# Editing a minibinder against a response regulator receiver protein

The surface this binder covers is mostly one face of a target helix, with leucines and a tryptophan along it and charged residues at either end. A loop and the start of another helix lie alongside. The target is a putative response regulator receiver protein from Sphingomonadaceae, and the binder is a helical miniprotein of 70 residues. All structures and binding effects described here are predicted by computer, not measured in a laboratory.

Target sequence: MAINKNESAVRRALLVEDDEGVRRSLQLLLHWRGYDVRSYAGAASALTSGDVESADLLIADFNLPDGTGLDVLRSLRNRGWRGRSILITGFHTPAIEADARAQGFDSVLEKPLRQQTLLAAL

Starting binder: ENEFIKFLKKNIDDPESLLKAMKKVVDYLEKNGSDEEKEFAKFVRKYLKKYGHSYKSLKYLFHFFILFFN

The two are predicted to dock like this:
Amino acid sequence: MAINKNESAVRRALLVEDDEGVRRSLQLLLHWRGYDVRSYAGAASALTSGDVESADLLIADFNLPDGTGLDVLRSLRNRGWRGRSILITGFHTPAIEADARAQGFDSVLEKPLRQQTLLAAL
Amino acid sequence: ENEFIKFLKKNIDDPESLLKAMKKVVDYLEKNGSDEEKEFAKFVRKYLKKYGHSYKSLKYLFHFFILFFN
């Protein structure tokens, strides 16, 4: 049934980033690009949210005060979530990228973020 | 470093000056910018109308400028 295709055009992003400046700038960018954004400073607050499973996009920082962005994706996947996922890291190494890819991240981006690089990964 | 970012940085410590500087950048981009820069500027202008009285919001917006121009 194709009835909900227009309703599924509303894109929801889950953003998990502990740095307030980075979190707010990404929220502004995503909002500008039409996303309904739910942002959190930590893994636990993100994962206990009532609407997390409805997100179409996860953007998570590797380093969080209470875990990693890898932990967030793993928890969502274990709940059956199958959305698109982007990891952000200040320590972009081949090992971190390989681990993130193996755990199912679609993209791994290095901080400081470039707008065009992020938009291309969306 | 991007010239708009340099200009905004000179004004970062005074809320009134920062707001005025951002409006000048937005005015310039809406007139002279690429299609993408014009759309960015329109969004920023709406944000400034709603939140431009808040220094904290202006500092968030400054980080958005950095993100956009990096």

The binder meets the target with its third and fourth helices. From helix 3, F40, F43 and Y47 cover the target's L28, H31 and W32, while E36 forms a salt bridge with target R33. From helix 4, K56 and Y60 reach the target's E20, and F64, L67 and F68 lie against a patch that includes target L29, W32, L113 and Q115.

Each mutant carries one edit and is compared with the reference, the best design up to that point. The first reference is the starting binder.

## Around the target's R33 and Q115

The first mutant, E36S, is classified as neutral for predicted affinity. The binder's glutamate pairs with target R33, whereas the short, uncharged serine only grazes target W32. Losing the salt bridge has no evident cost, perhaps because charges at the rim of an interface are nearly as well satisfied by water. The reference stays as it is.

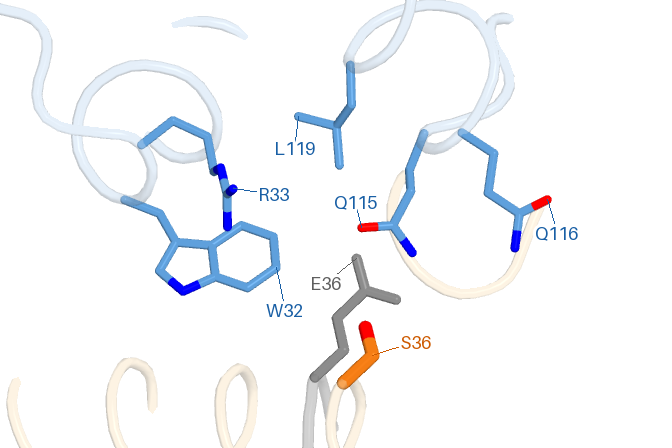
E36S near target W32, R33 and Q115, with the old side chain in gray, the new one in orange and target residues in blue. Dashes in these pictures mark polar contacts in a single prediction; only those that persist from model to model count as bonds in the text.

F68N is expected to weaken the complex with the target. The binder's F68 rests against target W32 and Q115 and makes a backbone hydrogen bond to Q115. With asparagine, the binder cannot be placed reliably, so there are no new contacts to compare. A small polar amide is probably a poor substitute for a broad ring beside a tryptophan, and F68 is kept.

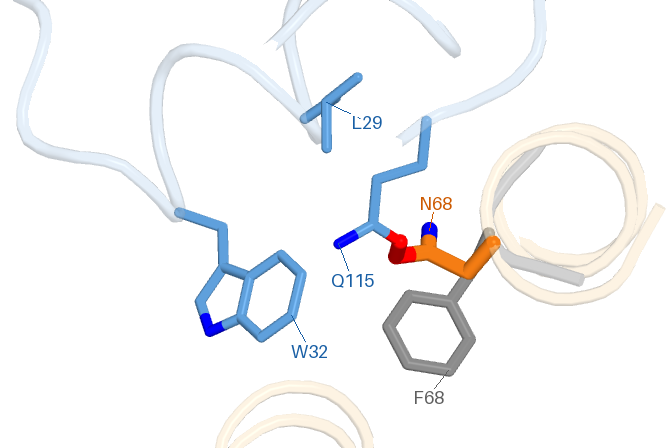
F68N with target L29, W32 and Q115.

It seems that E36K, when placed in the reference, is inconsequential for predicted binding. The salt bridge to target R33 goes, but the lysine lies against target W32 and hydrogen-bonds to Q115. These contacts may offset the loss, or the salt bridge may be worth little, as the serine mutant suggests. The edit is not carried forward.

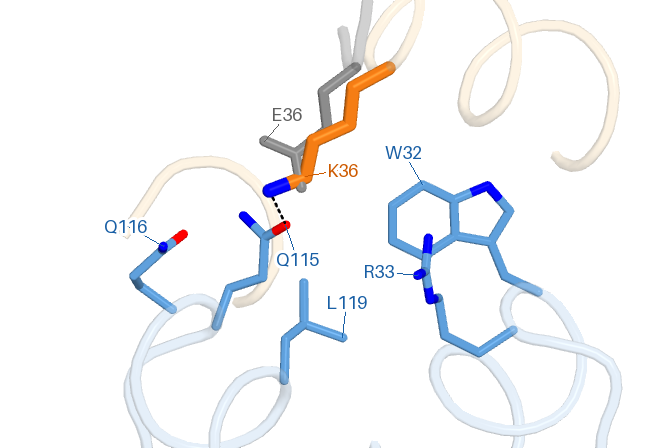
E36K with target W32, R33 and Q115.

## Along the target's leucine-bearing helix

After L67V, the binder is predicted to hold the target more loosely than the reference does. The binder's L67 nestles among target S25, L29, L113 and Q115, and its backbone hydrogen-bonds to that of Q115. The valine mutant yields no trustworthy binding arrangement. Valine is still hydrophobic, but it is shorter and branches next to the backbone, so it may both fall short of this patch and sit less comfortably in a helix. Leucine stays.

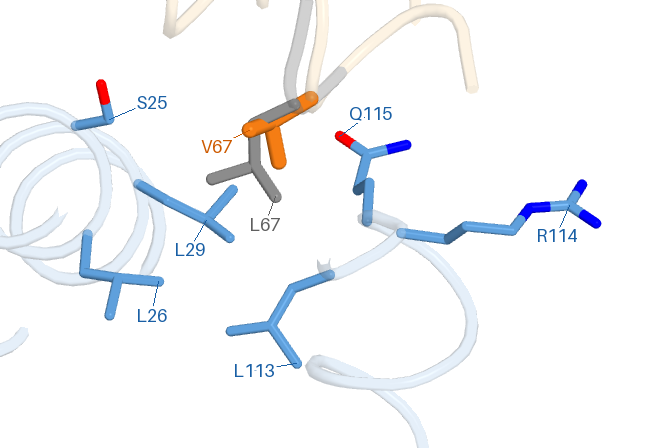
L67V with target S25, L26, L29, L113 and Q115.

Taken on its own, Y60E appears to disfavor binding in the model. The binder's tyrosine lies against target E20 and R24 and hydrogen-bonds to E20. The mutant's position on the target is uncertain, which leaves the cause open. Glutamate removes the ring and could bring a negative charge near E20, and either might hurt this design. The reference keeps Y60.

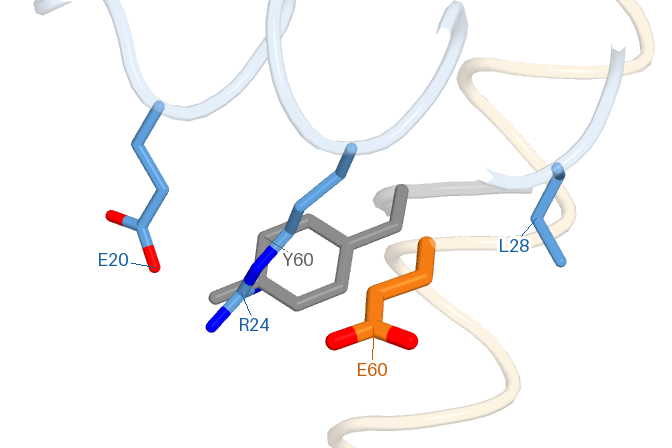
Y60E with target E20, R24 and L28.

The mutant F43M is classified, by prediction, as affinity-reducing. The binder's F43 spans target L28, H31 and W32, while the methionine version has no dependable docked structure. Methionine preserves the nonpolar character but lacks a flat, rigid face, so shape plausibly matters here as well as hydrophobicity. The edit is dropped.

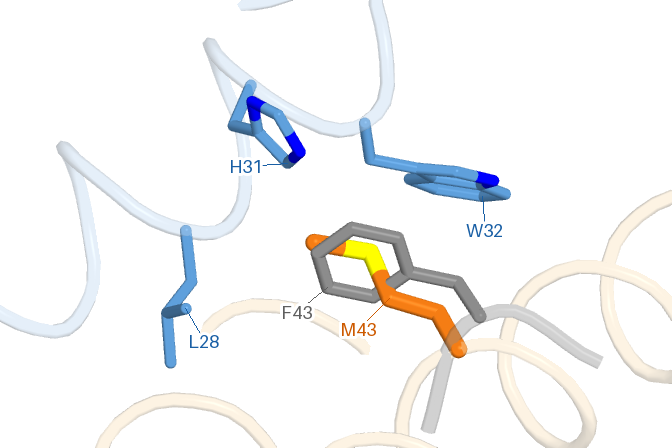
F43M with target L28, H31 and W32.

L67E is expected to weaken the complex. The leucine's contacts with target S25, L29, L113 and Q115 cannot be compared with new ones, because this mutant also lacks a reliable placement. Pressing a carboxylate against leucines would strip away its water without supplying a countercharge. Together with the valine result, this suggests that position 67 needs both reach and a nonpolar tip. The starting binder remains the reference.

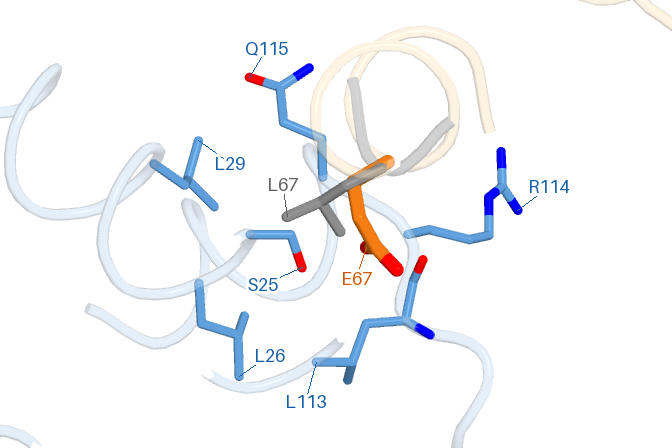
L67E, with the mutant overlaid on the reference's pose, beside target S25, L26, L29, L113 and Q115.

## The target's W32 and the E20 end of the helix

It seems that E39S, placed in the reference, is strongly favorable to predicted binding. The binder's E39 makes only glancing contact with target W32, but serine forms a hydrogen bond to it. A short hydroxyl side chain can bond at close range with little flexibility to lose, and the edit also removes a charge from beside a largely nonpolar ring. Either effect could contribute. The E39S mutant becomes the reference.

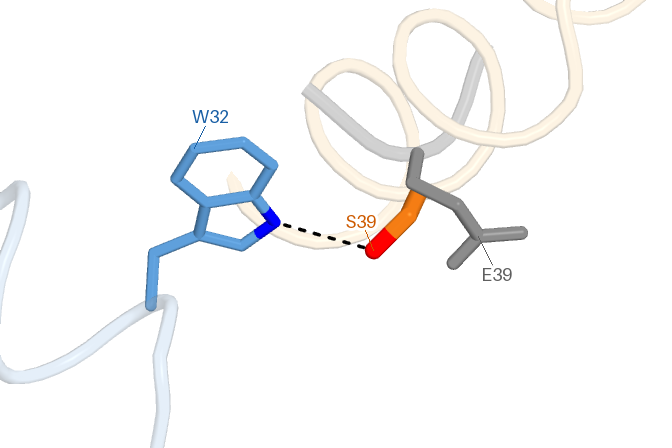
E39S with target W32.

After Y60D, the binder is predicted to hold the target about as tightly as the new reference does. Aspartate keeps contact with target R24 but gives up the tyrosine's packing and hydrogen bond with E20. The binder's K56 also comes close to R24, placing positive charges together.

The contacts do not explain why aspartate is tolerated when glutamate fares worse. The two are tested in different references, so either side-chain length or the presence of S39 could matter. The ring is evidently not always required, but with no gain from the edit, Y60 stays.

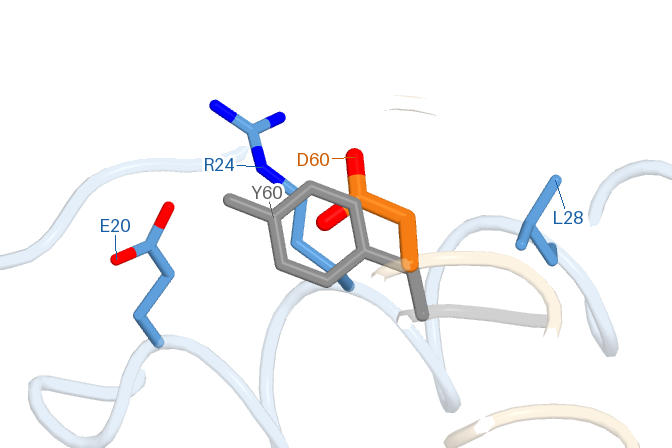
Y60D with target E20, R24 and L28.

Taken on its own, F68G appears to disfavor modelled binding by a large margin. Phenylalanine packs against target W32 and Q115, whereas glycine loses W32 and only brushes Q115. Glycine can also loosen the end of a helix. Since asparagine fares worse here too, the simplest inference is that the bulky ring supplies useful packing. The edit is discarded.

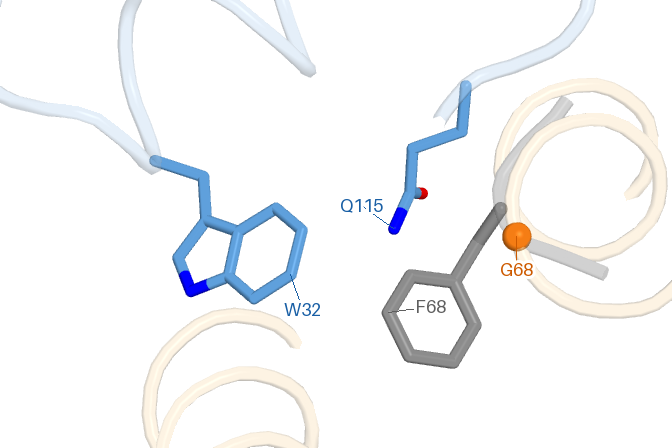
F68G with target W32 and Q115.

The mutant K56Q is classified as affinity-neutral in the prediction. The binder's lysine forms a salt bridge with target E20, and glutamine makes no lasting contact with the target. As at position 36, an ion pair at the edge of the site seems dispensable. The reference is unchanged.

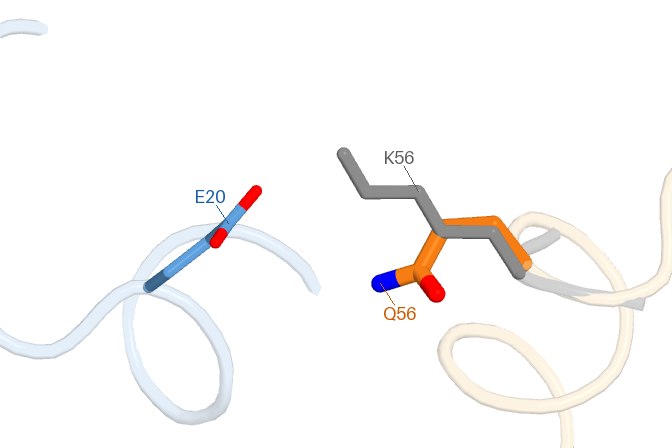
K56Q with target E20.

## From the target's G21 to its W32

H63L is expected to strengthen the complex with the target. The binder's histidine hardly reaches target S25, while leucine packs against target G21. Glycine has no side chain, so it leaves an open spot on a helix that a nonpolar group from a partner can cover. Leucine probably fits this spot better than the more polar histidine does. The reference now carries E39S/H63L.

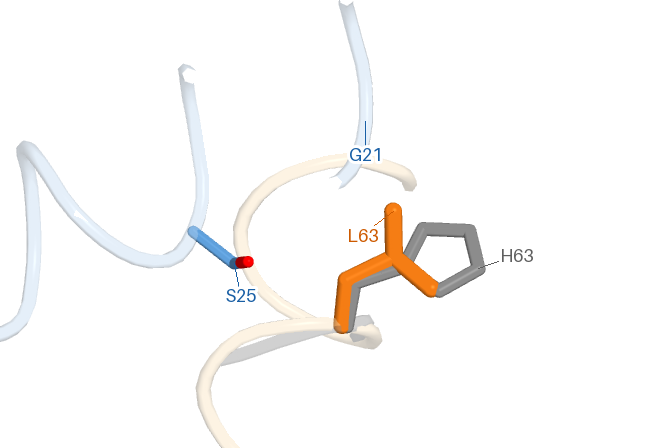
H63L with target G21 and S25.

It seems that F40M, added to this reference, makes little difference to predicted binding. Methionine lies against target W32 just as phenylalanine does, and the binder's L67 picks up a contact with target L26. The same substitution is unfavorable at position 43, where the ring spans a wider patch. Position 40 may simply need nonpolar bulk next to W32. The edit is not kept.

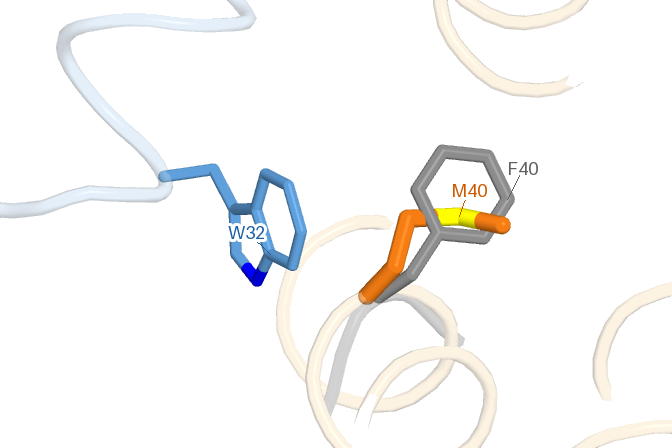
F40M with target W32.

After K56Q, now tried with L63 present, the binder is again predicted to hold on about as tightly as the reference. The salt bridge with target E20 shrinks to a faint contact, and the binder's L67 gains packing against target S25. The same outcome in both backgrounds supports the view that this salt bridge contributes little. K56 remains.

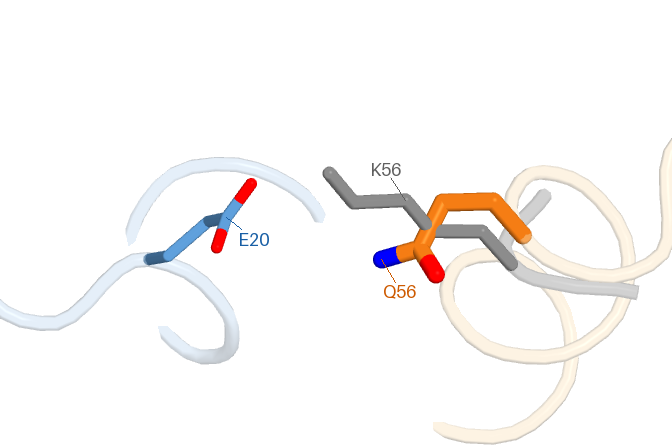
K56Q with target E20.

Taken on its own, F43L appears to disfavor computed binding strongly. Leucine still touches target W32 but loses the ring's contacts with L28 and H31. A new contact between the binder's L67 and target L26 does not make up for this. With both methionine and leucine faring worse, position 43 seems to need the breadth of an aromatic ring, and F43 is retained.

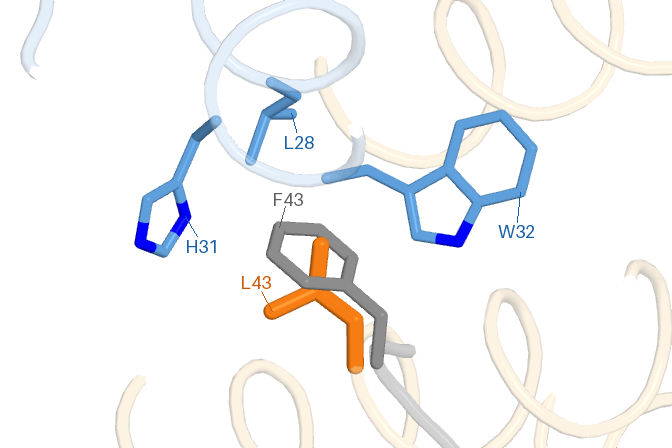
F43L with target L28, H31 and W32.

The mutant E36L is classified as affinity-enhancing by prediction. In this reference, the binder's E36 rests against target W32 and no longer bridges to R33. Leucine keeps the W32 contact and also reaches target L119. Elsewhere, the binder's S39 gains a backbone hydrogen bond to W32 and L67 gains packing against target S25 and L26, while K56 loses its salt bridge with E20.

Serine and lysine, both neutral in the starting background, do not pack against L119. Extending the hydrophobic patch to that residue is therefore a plausible reason for the gain, though the other shifts may share in it. The edit is kept.

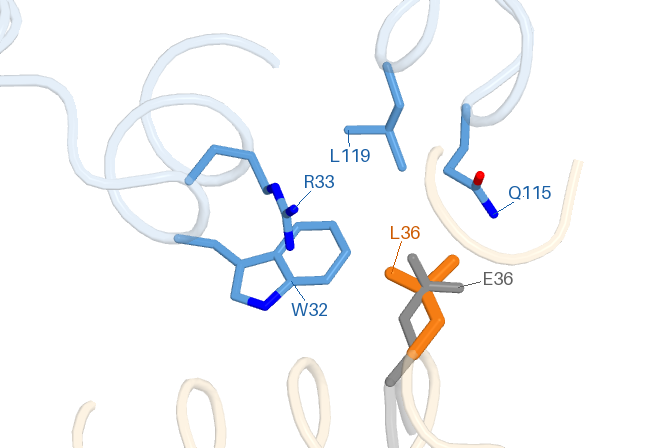
E36L with target W32, R33, Q115 and L119.

## The whole interface

The best design overall is E36L/E39S/H63L. Its predicted binding is far better than that of the starting binder, and its interface is modelled with confidence.

Final binder: ENEFIKFLKKNIDDPESLLKAMKKVVDYLEKNGSDLEKSFAKFVRKYLKKYGHSYKSLKYLFLFFILFFN

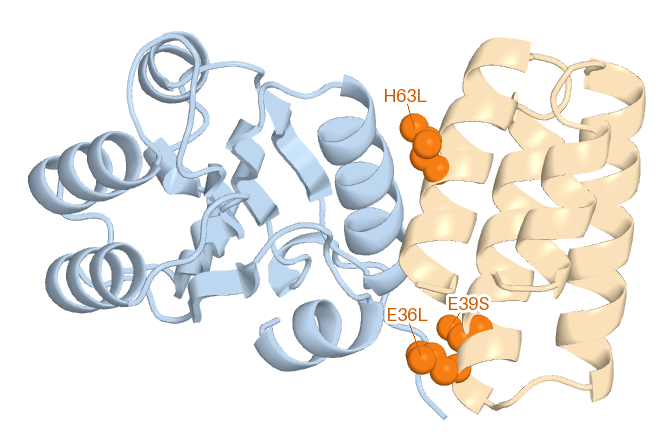
The final complex, with the target in pale blue, the binder in pale orange and the side chains that differ from the start as orange spheres.

The predictions favor a binder that surrounds the target's W32 and covers the neighboring leucines. Binder positions 43 and 68 do best with phenylalanine, the first spanning target L28, H31 and W32 and the second lying against W32 and Q115. Position 67 favors leucine, which reaches target S25, L26, L29 and L113. The binder's F64 and Y47 add cover over L28, and N70 hydrogen-bonds to the backbone of target L113, but these positions are untested.

Around this core, the predictions favor serine at position 39 to hydrogen-bond with W32, leucine at 36 to link W32 with L119, and leucine at 63 to cover G21. Position 40 accepts phenylalanine or methionine. The salt bridges to target E20 and R33 appear optional, and position 60 keeps its tyrosine, with mixed evidence on acidic replacements.

The changes to avoid, according to the predictions, are aliphatic substitutes for the ring at 43, small residues at 68, and a shorter or charged side chain at 67. This target appears to reward close nonpolar fit and a well-placed hydrogen bond more than charge pairing at its rim.